# Designing a minibinder against a carbonic anhydrase from Neisseriales

A phenylalanine on a helix of this carbonic anhydrase is the most distinctive residue of the site, offering a broad aromatic face to a partner. Around it lie a second phenylalanine, aliphatic side chains on strands, and loops rich in polar groups. All structures here come from modelling, and their effects on binding are predicted rather than measured.

Target sequence: MELILKNDDVIHLLQSIKETNSSYTEAKEHEIKTFAASQTPACTLVMCCDSRAHSTSFTFNPENNFFIVRNIGNQYILNQGCIEYGVRVLNTPLLIFLGHTGCGAVKASMGDYSGLHSSIIREIDHLALSIKKSDINSTCSETVQWRDAVINNVNQQVELAIKDFHDLRNNKSLAIIGMVLDIDNSRGEGHGKISVVNLNGETDPVKLANHEFVKSFFA

Starting binder, 66 residues: MTAEEFKEKAQKDAKSLKALIRWMAFMMGESEEEVRKFNKEKDPDMTEEELEGLMEVHREYLEKNS

The predicted pose of the binder on its target:
């Protein structure tokens, strides 16, 4: 409490909530009325809770477009019920797993996290089980290993979702996409760049780069 | 309806947006006949005006990529 009161950045942040909300209601009231009775999102989005990972990295209009599920490490299992709701009850034709480079939960899962509180350990345990460390080249730098673990995790979450949504995949009702927000530029294309790393189980960079959906909207 | 009118409608109408997304994900390289059949199957309540709008989006894509 005392630290918050002495931090000018925090005071400004709190004051901006009122100002931003006033602008929001002025700009968006008519739009909000159009979906006040029910939601109709087009995408179920699973992303990390990391404070640097937000939908504003790719949209300023998330309201009623994205059904957003967040947990540490953008994991399928931790919020399976929420994801099933978005996909099967709300019938979103897209399911996106958005990982990010510099993910602290991924890094923790690669080492000794036994000193954390038990509730955090349980969530990281699921992440550690999802990441196939044998697929990470231990001779590379730690930065490269971390980046590759982030990508490996996204691919494993997509694999789990493909298994559970096999019916919707087979009848072309659901596309499942794995993406990475490159916060630390360890992918080398610029800070904040979003890239597709998986489309319906396909992970080959050459095939992804040549896919019409990826070329048209994610290149 | 024109392709532009359909895209603008999709920004405000959830059914049109979902149809556009399915087209992007699965149908961009397919024939007009296959796209029309697919959309009627996935959204039997789509009006003919809406379907023609989506078909115009598809034709524009094919022209730019032929």

The binder meets the site mainly through its second helix, whose Met24 lies against that phenylalanine, the target's Phe213, and its neighbour Phe217. The third and fourth helices add contacts. Each candidate carries replacements in the binder and is compared with the best design so far.

## The second helix and its flanks

The first candidate, F26L, is predicted to diminish binding. The binder's Phe26 rests against the target's Lys172, Leu174 and Ala175, where a loop enters a strand. Leucine is still hydrophobic, but smaller and branched, and may cover this surface less well than a flat ring. The model cannot place this candidate reliably.

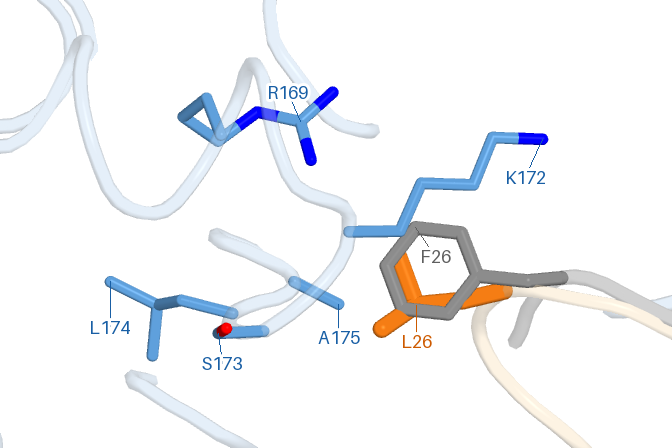
F26L near the target's Lys172, Leu174 and Ala175, with the old side chain in gray, the new one in orange and target residues in blue. In every panel, a dashed line is a polar contact in that particular model; some don't hold up in repeat predictions, and the text doesn't count them.

Combining I21L with M24E gives a predicted loss. The binder's Ile21 sits on the target's Pro93 and Leu94, and Met24 on Phe213 and Phe217. Leucine changes the shape of the first contact, while glutamate brings a charge to the aromatic rings. Either could be responsible, and the new binding arrangement is uncertain.

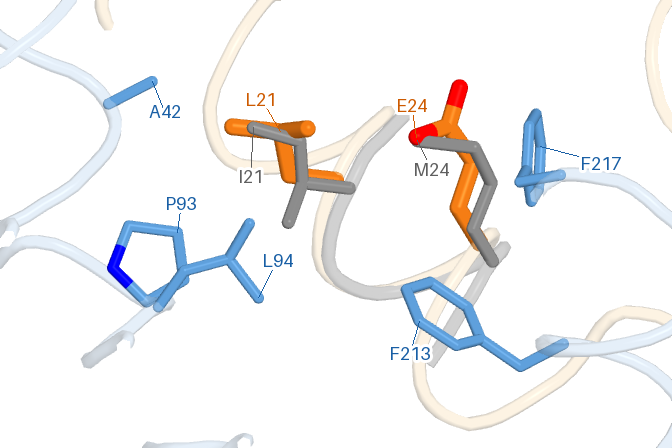
I21L and M24E with the target's Pro93, Leu94, Phe213 and Phe217.

F26Y is predicted to be deleterious. Tyrosine keeps the ring that meets the target's Lys172, Leu174 and Ala175, adding only a hydroxyl. That group may lack room or a hydrogen-bonding partner, although no dependable model is available to show it.

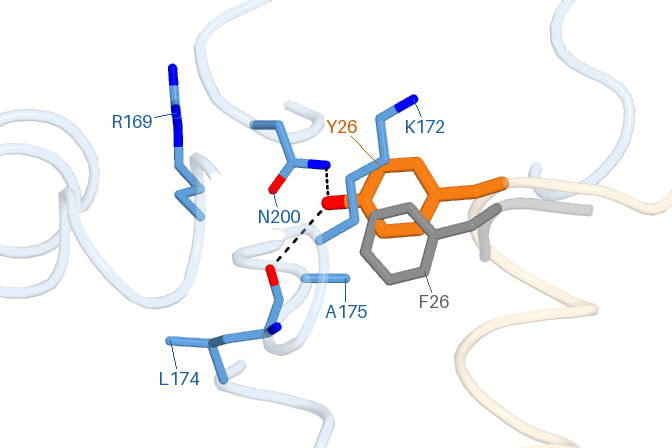
F26Y beside the target's Arg169, Lys172, Leu174 and Ala175.

The pair A14Q and Y61N is predicted to diminish binding. The binder's Ala14 touches the target's Thr40, while Tyr61, on the fourth helix, lies against Glu212 and hydrogen-bonds to it. Asparagine is probably too short to do the same, but the complex is poorly defined and the two effects cannot be separated.

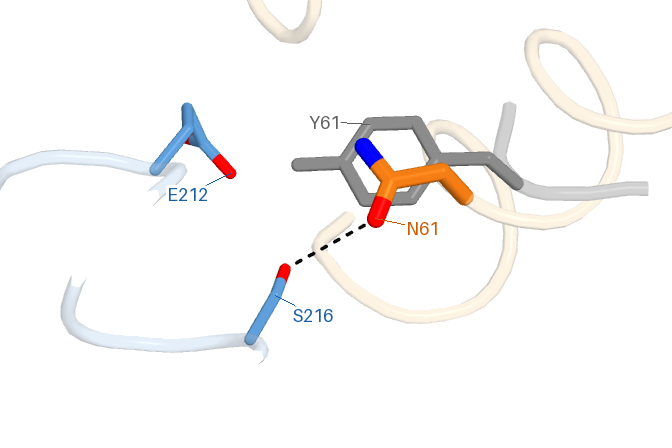
Y61N with the target's Glu212 and Ser216.

A large predicted loss follows R22Q with N65L. The binder's Arg22 only grazes the target's Pro93, and the binder's Asn65, on the fourth helix, has no lasting contact. The candidate loses a positive charge and finds no reliable placement, but these sparse contacts do not explain so large an effect.

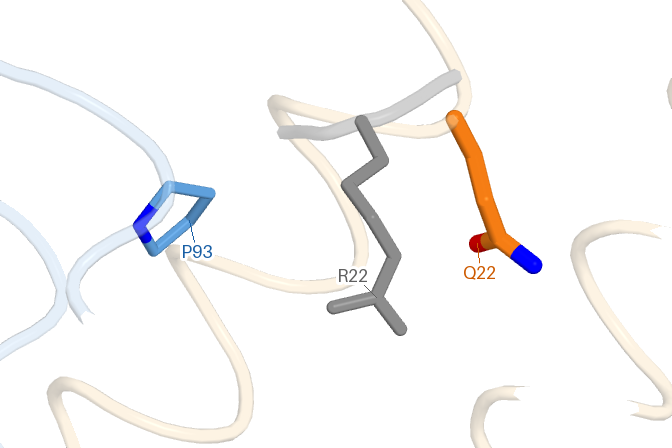
R22Q near the target's Pro93, with the variant laid onto the earlier design's pose.

F26M is predicted to be deleterious, and its position on the target is unresolved. Methionine is flexible and nonpolar, yet apparently cannot stand in for the ring against the target's Lys172, Leu174 and Ala175. With leucine and tyrosine also disfavored, this patch seems to prefer a flat, wholly nonpolar side chain. The starting binder remains the best design so far.

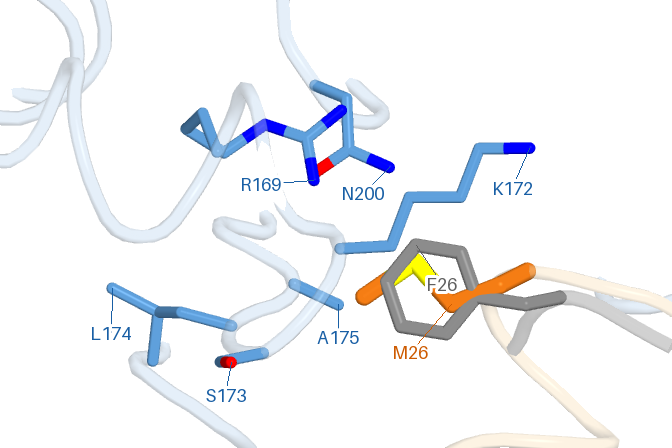
F26M with the target's Lys172, Ser173, Leu174 and Ala175.

## The strands and the loops around Thr40 and Pro93

Together, A14Q and A25F bring a large predicted gain. The binder's Ala25 only brushes the target's Ala175, His211 and Phe213, whereas Phe25 reaches Leu94, Ala175, Ile177, Leu199 and Phe213, covering a hydrophobic hollow between strands and helix. Gln14 keeps the contact with Thr40 and adds hydrogen bonds to the target's Asn65 and the backbone of Thr40 and Asn64.

Elsewhere, the binder's Lys18 gains contact with Ala42, while Met24 leaves Phe213 and Met28 leaves Phe217. Both nonpolar burial and new hydrogen bonds plausibly contribute, though neither replacement is tested alone. Both are carried forward in the best design so far.

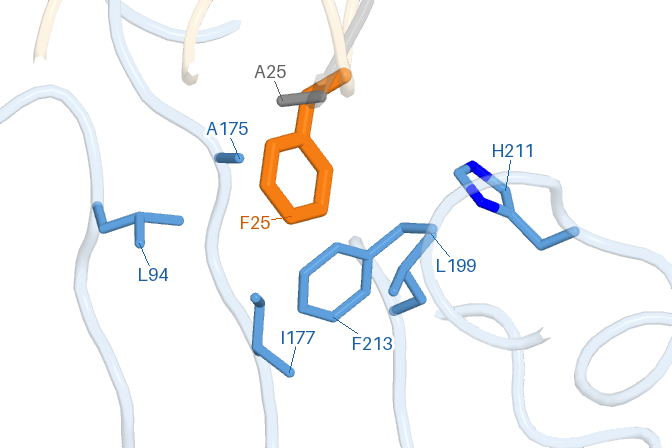
A25F among the target's Leu94, Ala175, Ile177, Leu199 and Phe213.

K18L with I21W is predicted to diminish binding sharply. The binder's Lys18 hydrogen-bonds to the backbone of the target's Pro41 and Leu90 and runs along Ala42 and Pro93. Leucine has no amine for such bonds, and tryptophan may be too bulky for Ile21's place on Pro93 and Leu94. No trustworthy arrangement emerges to distinguish these explanations.

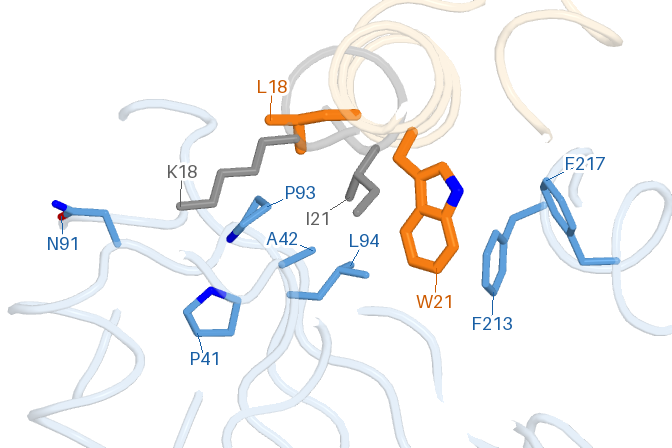
K18L and I21W near the target's Pro41, Ala42, Pro93 and Leu94.

The candidate carrying Q14P and F25E shows a large predicted loss. Proline removes the amide that bonds to the target's Thr40, Asn64 and Asn65, and tends to disrupt helices. Glutamate substitutes a charge for the ring in the hydrophobic hollow. Both are plausible liabilities, and the binder's placement becomes uncertain.

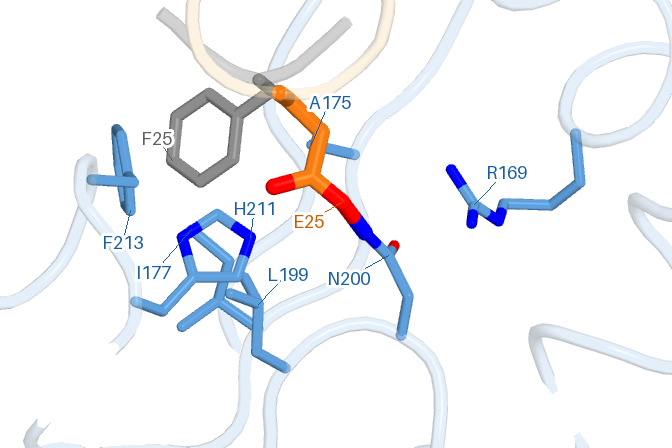
F25E with the target's Ala175, Ile177, Leu199 and Phe213.

S16V with M46L is predicted to boost binding. Neither position, on the binder's second helix and in a loop respectively, keeps contact with the target before or after. The binder's Arg22 now settles against the target's Pro93, perhaps through a small adjustment of the fold, but the contacts offer no direct explanation. Both replacements join the best design so far.

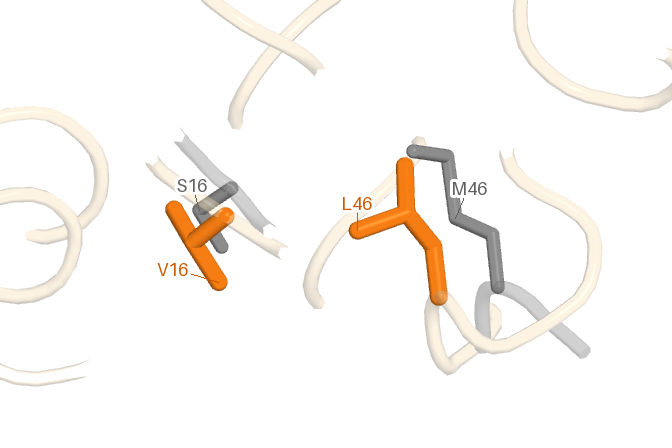
S16V and M46L, with no target residue close enough to be drawn.

K18W and F25M together are predicted to be strongly deleterious. Trp18 lies on the target's Pro93 and Leu94 without lysine's backbone hydrogen bonds, and Met25 stays in the hollow but no longer reaches Leu94. The binder shifts: Met24 gains Phe213 and Met28 gains His211, while Gln14 loses its hold on Thr40 and Asn64. The new nonpolar contacts apparently do not make up for those surrendered.

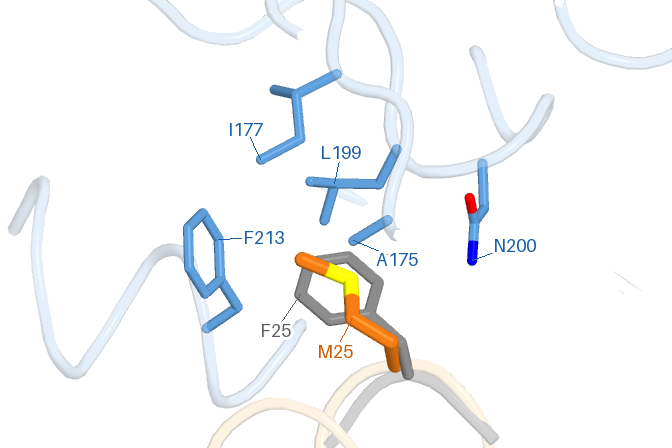
F25M with the target's Ala175, Ile177, Leu199 and Phe213, the old binder laid onto the new pose.

A predicted loss accompanies Q14I with M28N. Ile14 touches the target's Ala42 but cannot reproduce glutamine's hydrogen bonds, and Asn28, in a binder loop, scarcely reaches Glu212, which methionine lies against. Lys18 also loses its bond to Leu90, and Arg22 leaves Pro93. Although Met24 and Phe25 add contacts with the target's Glu212, Phe213 and His211 region, the lost polar anchoring may matter more.

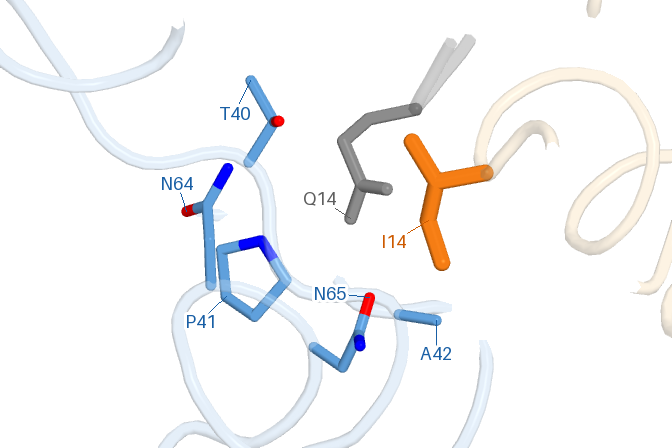
Q14I beside the target's Thr40, Ala42, Asn64 and Asn65.

Q14N with F25P is predicted to diminish binding greatly. Asn14 preserves glutamine's contacts with the target's Thr40, Asn64 and Asn65, whereas Pro25 retains only Ala175 and Phe213. Suspicion therefore falls on proline, which underfills the hollow and may distort the helix. The loss comes despite Arg22 bonding to the backbone of the target's Ser173 and Met24 regaining Phe213.

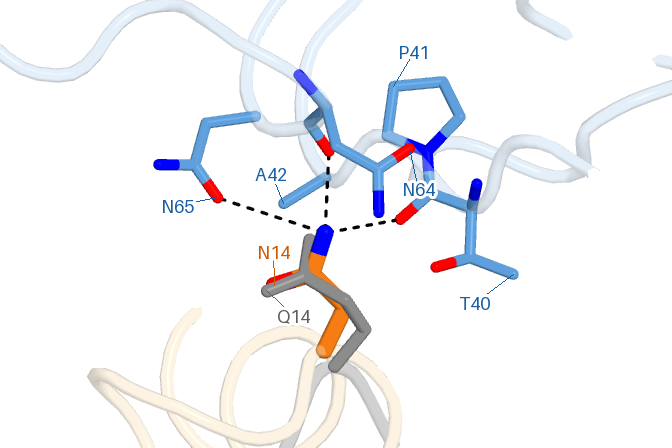
Q14N with the target's Thr40, Asn64 and Asn65.

## The margins and the surrounding surface

Y61Q is predicted to be neutral. Glutamine gives up tyrosine's hydrogen bond and most of its contact with the target's Glu212, while the binder's Met24 gains Phe213. The bond thus seems dispensable in this design, perhaps because it competes with water or is offset by the new contact. Tyr61 is retained.

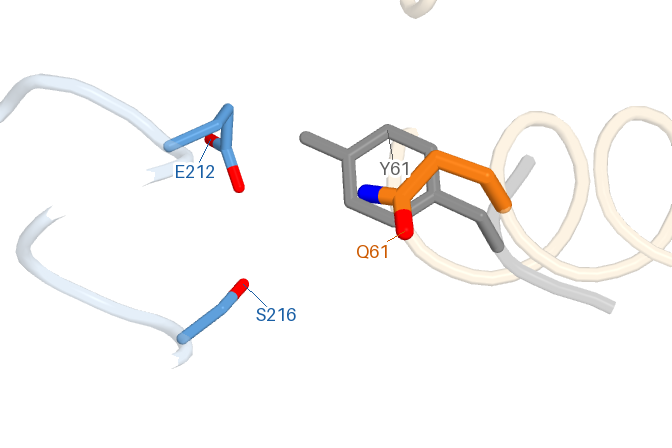
Y61Q near the target's Glu212 and Ser216.

For Q14V with K18W, the outcome is a large predicted loss. Val14 has no lasting contact, and Trp18 covers the target's Ala42, Pro93 and Leu94 without lysine's hydrogen bonds. The binder moves, drawing Leu17 off Ala42 and Ile21 off Pro93 and Leu94, while Met24 gains Glu212 and Phe213 and Met28 gains His211. Both candidates containing Trp18 shift, suggesting that its bulk displaces the helix.

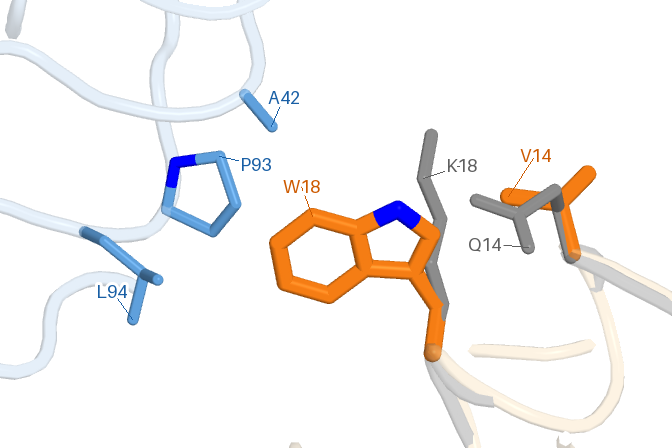
K18W and Q14V with the target's Ala42, Pro93 and Leu94, the old binder laid onto the new pose.

D43H is predicted to be beneficial. Neither aspartate nor histidine at this binder loop position holds any steady contact with the target. The binder's Arg22, however, now hydrogen-bonds to the target's Asn91 and the backbone of Ser173, and rests against Ser173. Removing a negative charge may free the arginine to engage these loops, though that link is only an inference. The replacement is kept.

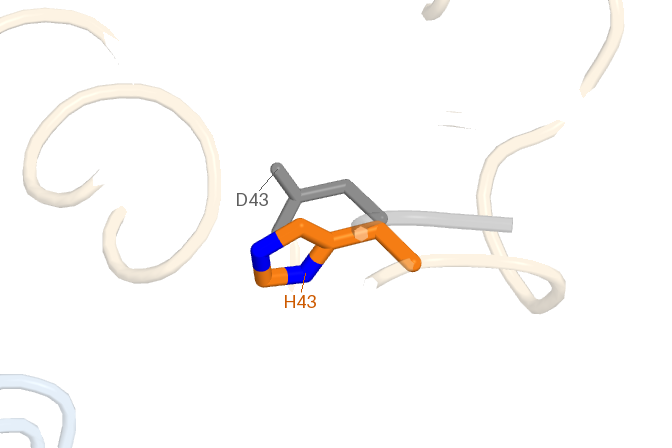
D43H, with no target residue near enough to be drawn.

## What the target wants from a binder

The best design overall carries A14Q, S16V, A25F, D43H and M46L. It shows a large predicted gain over the start, and its interface is modelled with confidence.

Final binder: MTAEEFKEKAQKDQKVLKALIRWMFFMMGESEEEVRKFNKEKHPDLTEEELEGLMEVHREYLEKNS

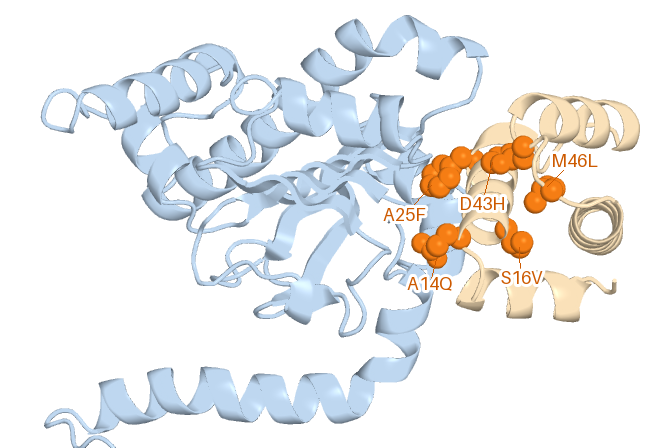
The whole final complex, with the target in pale blue, the binder in pale orange and side chains that differ from the start as orange spheres.

The predictions favor a helix with a hydrophobic centre. In the final model, the binder's Phe25 covers the target's Leu94, Ala175, Ile177 and Phe213, and Phe26 meets Lys172, Leu174 and Ala175. The preference for phenylalanine is clearest at 26, where leucine, methionine and tyrosine are each tested alone. Moderately sized nonpolar residues complete the surface: Leu17 on the target's Ala42, Ile21 on Pro93 and Leu94, and Met24 on Phe217.

Around this centre, the predictions favor polar side chains that reach the target's loop backbones. These are an amide at binder position 14 for Thr40 and Asn64, lysine at 18 for Pro41 and Leu90, and arginine at 22 for Asn91 and Ser173. On the third helix, Phe38 meets the target's Lys172 and Lys42 bonds to Asn171 and Ser173, though neither is varied. Position 61 tolerates glutamine, and positions away from the interface are worth exploring.

The predictions argue against proline in the binding helix, negative charge at 24 or 25, tryptophan at 18 or 21, and nonpolar replacements for the hydrogen-bonding residues at 14 and 18. These warnings come from paired replacements, so they are less certain for any one position.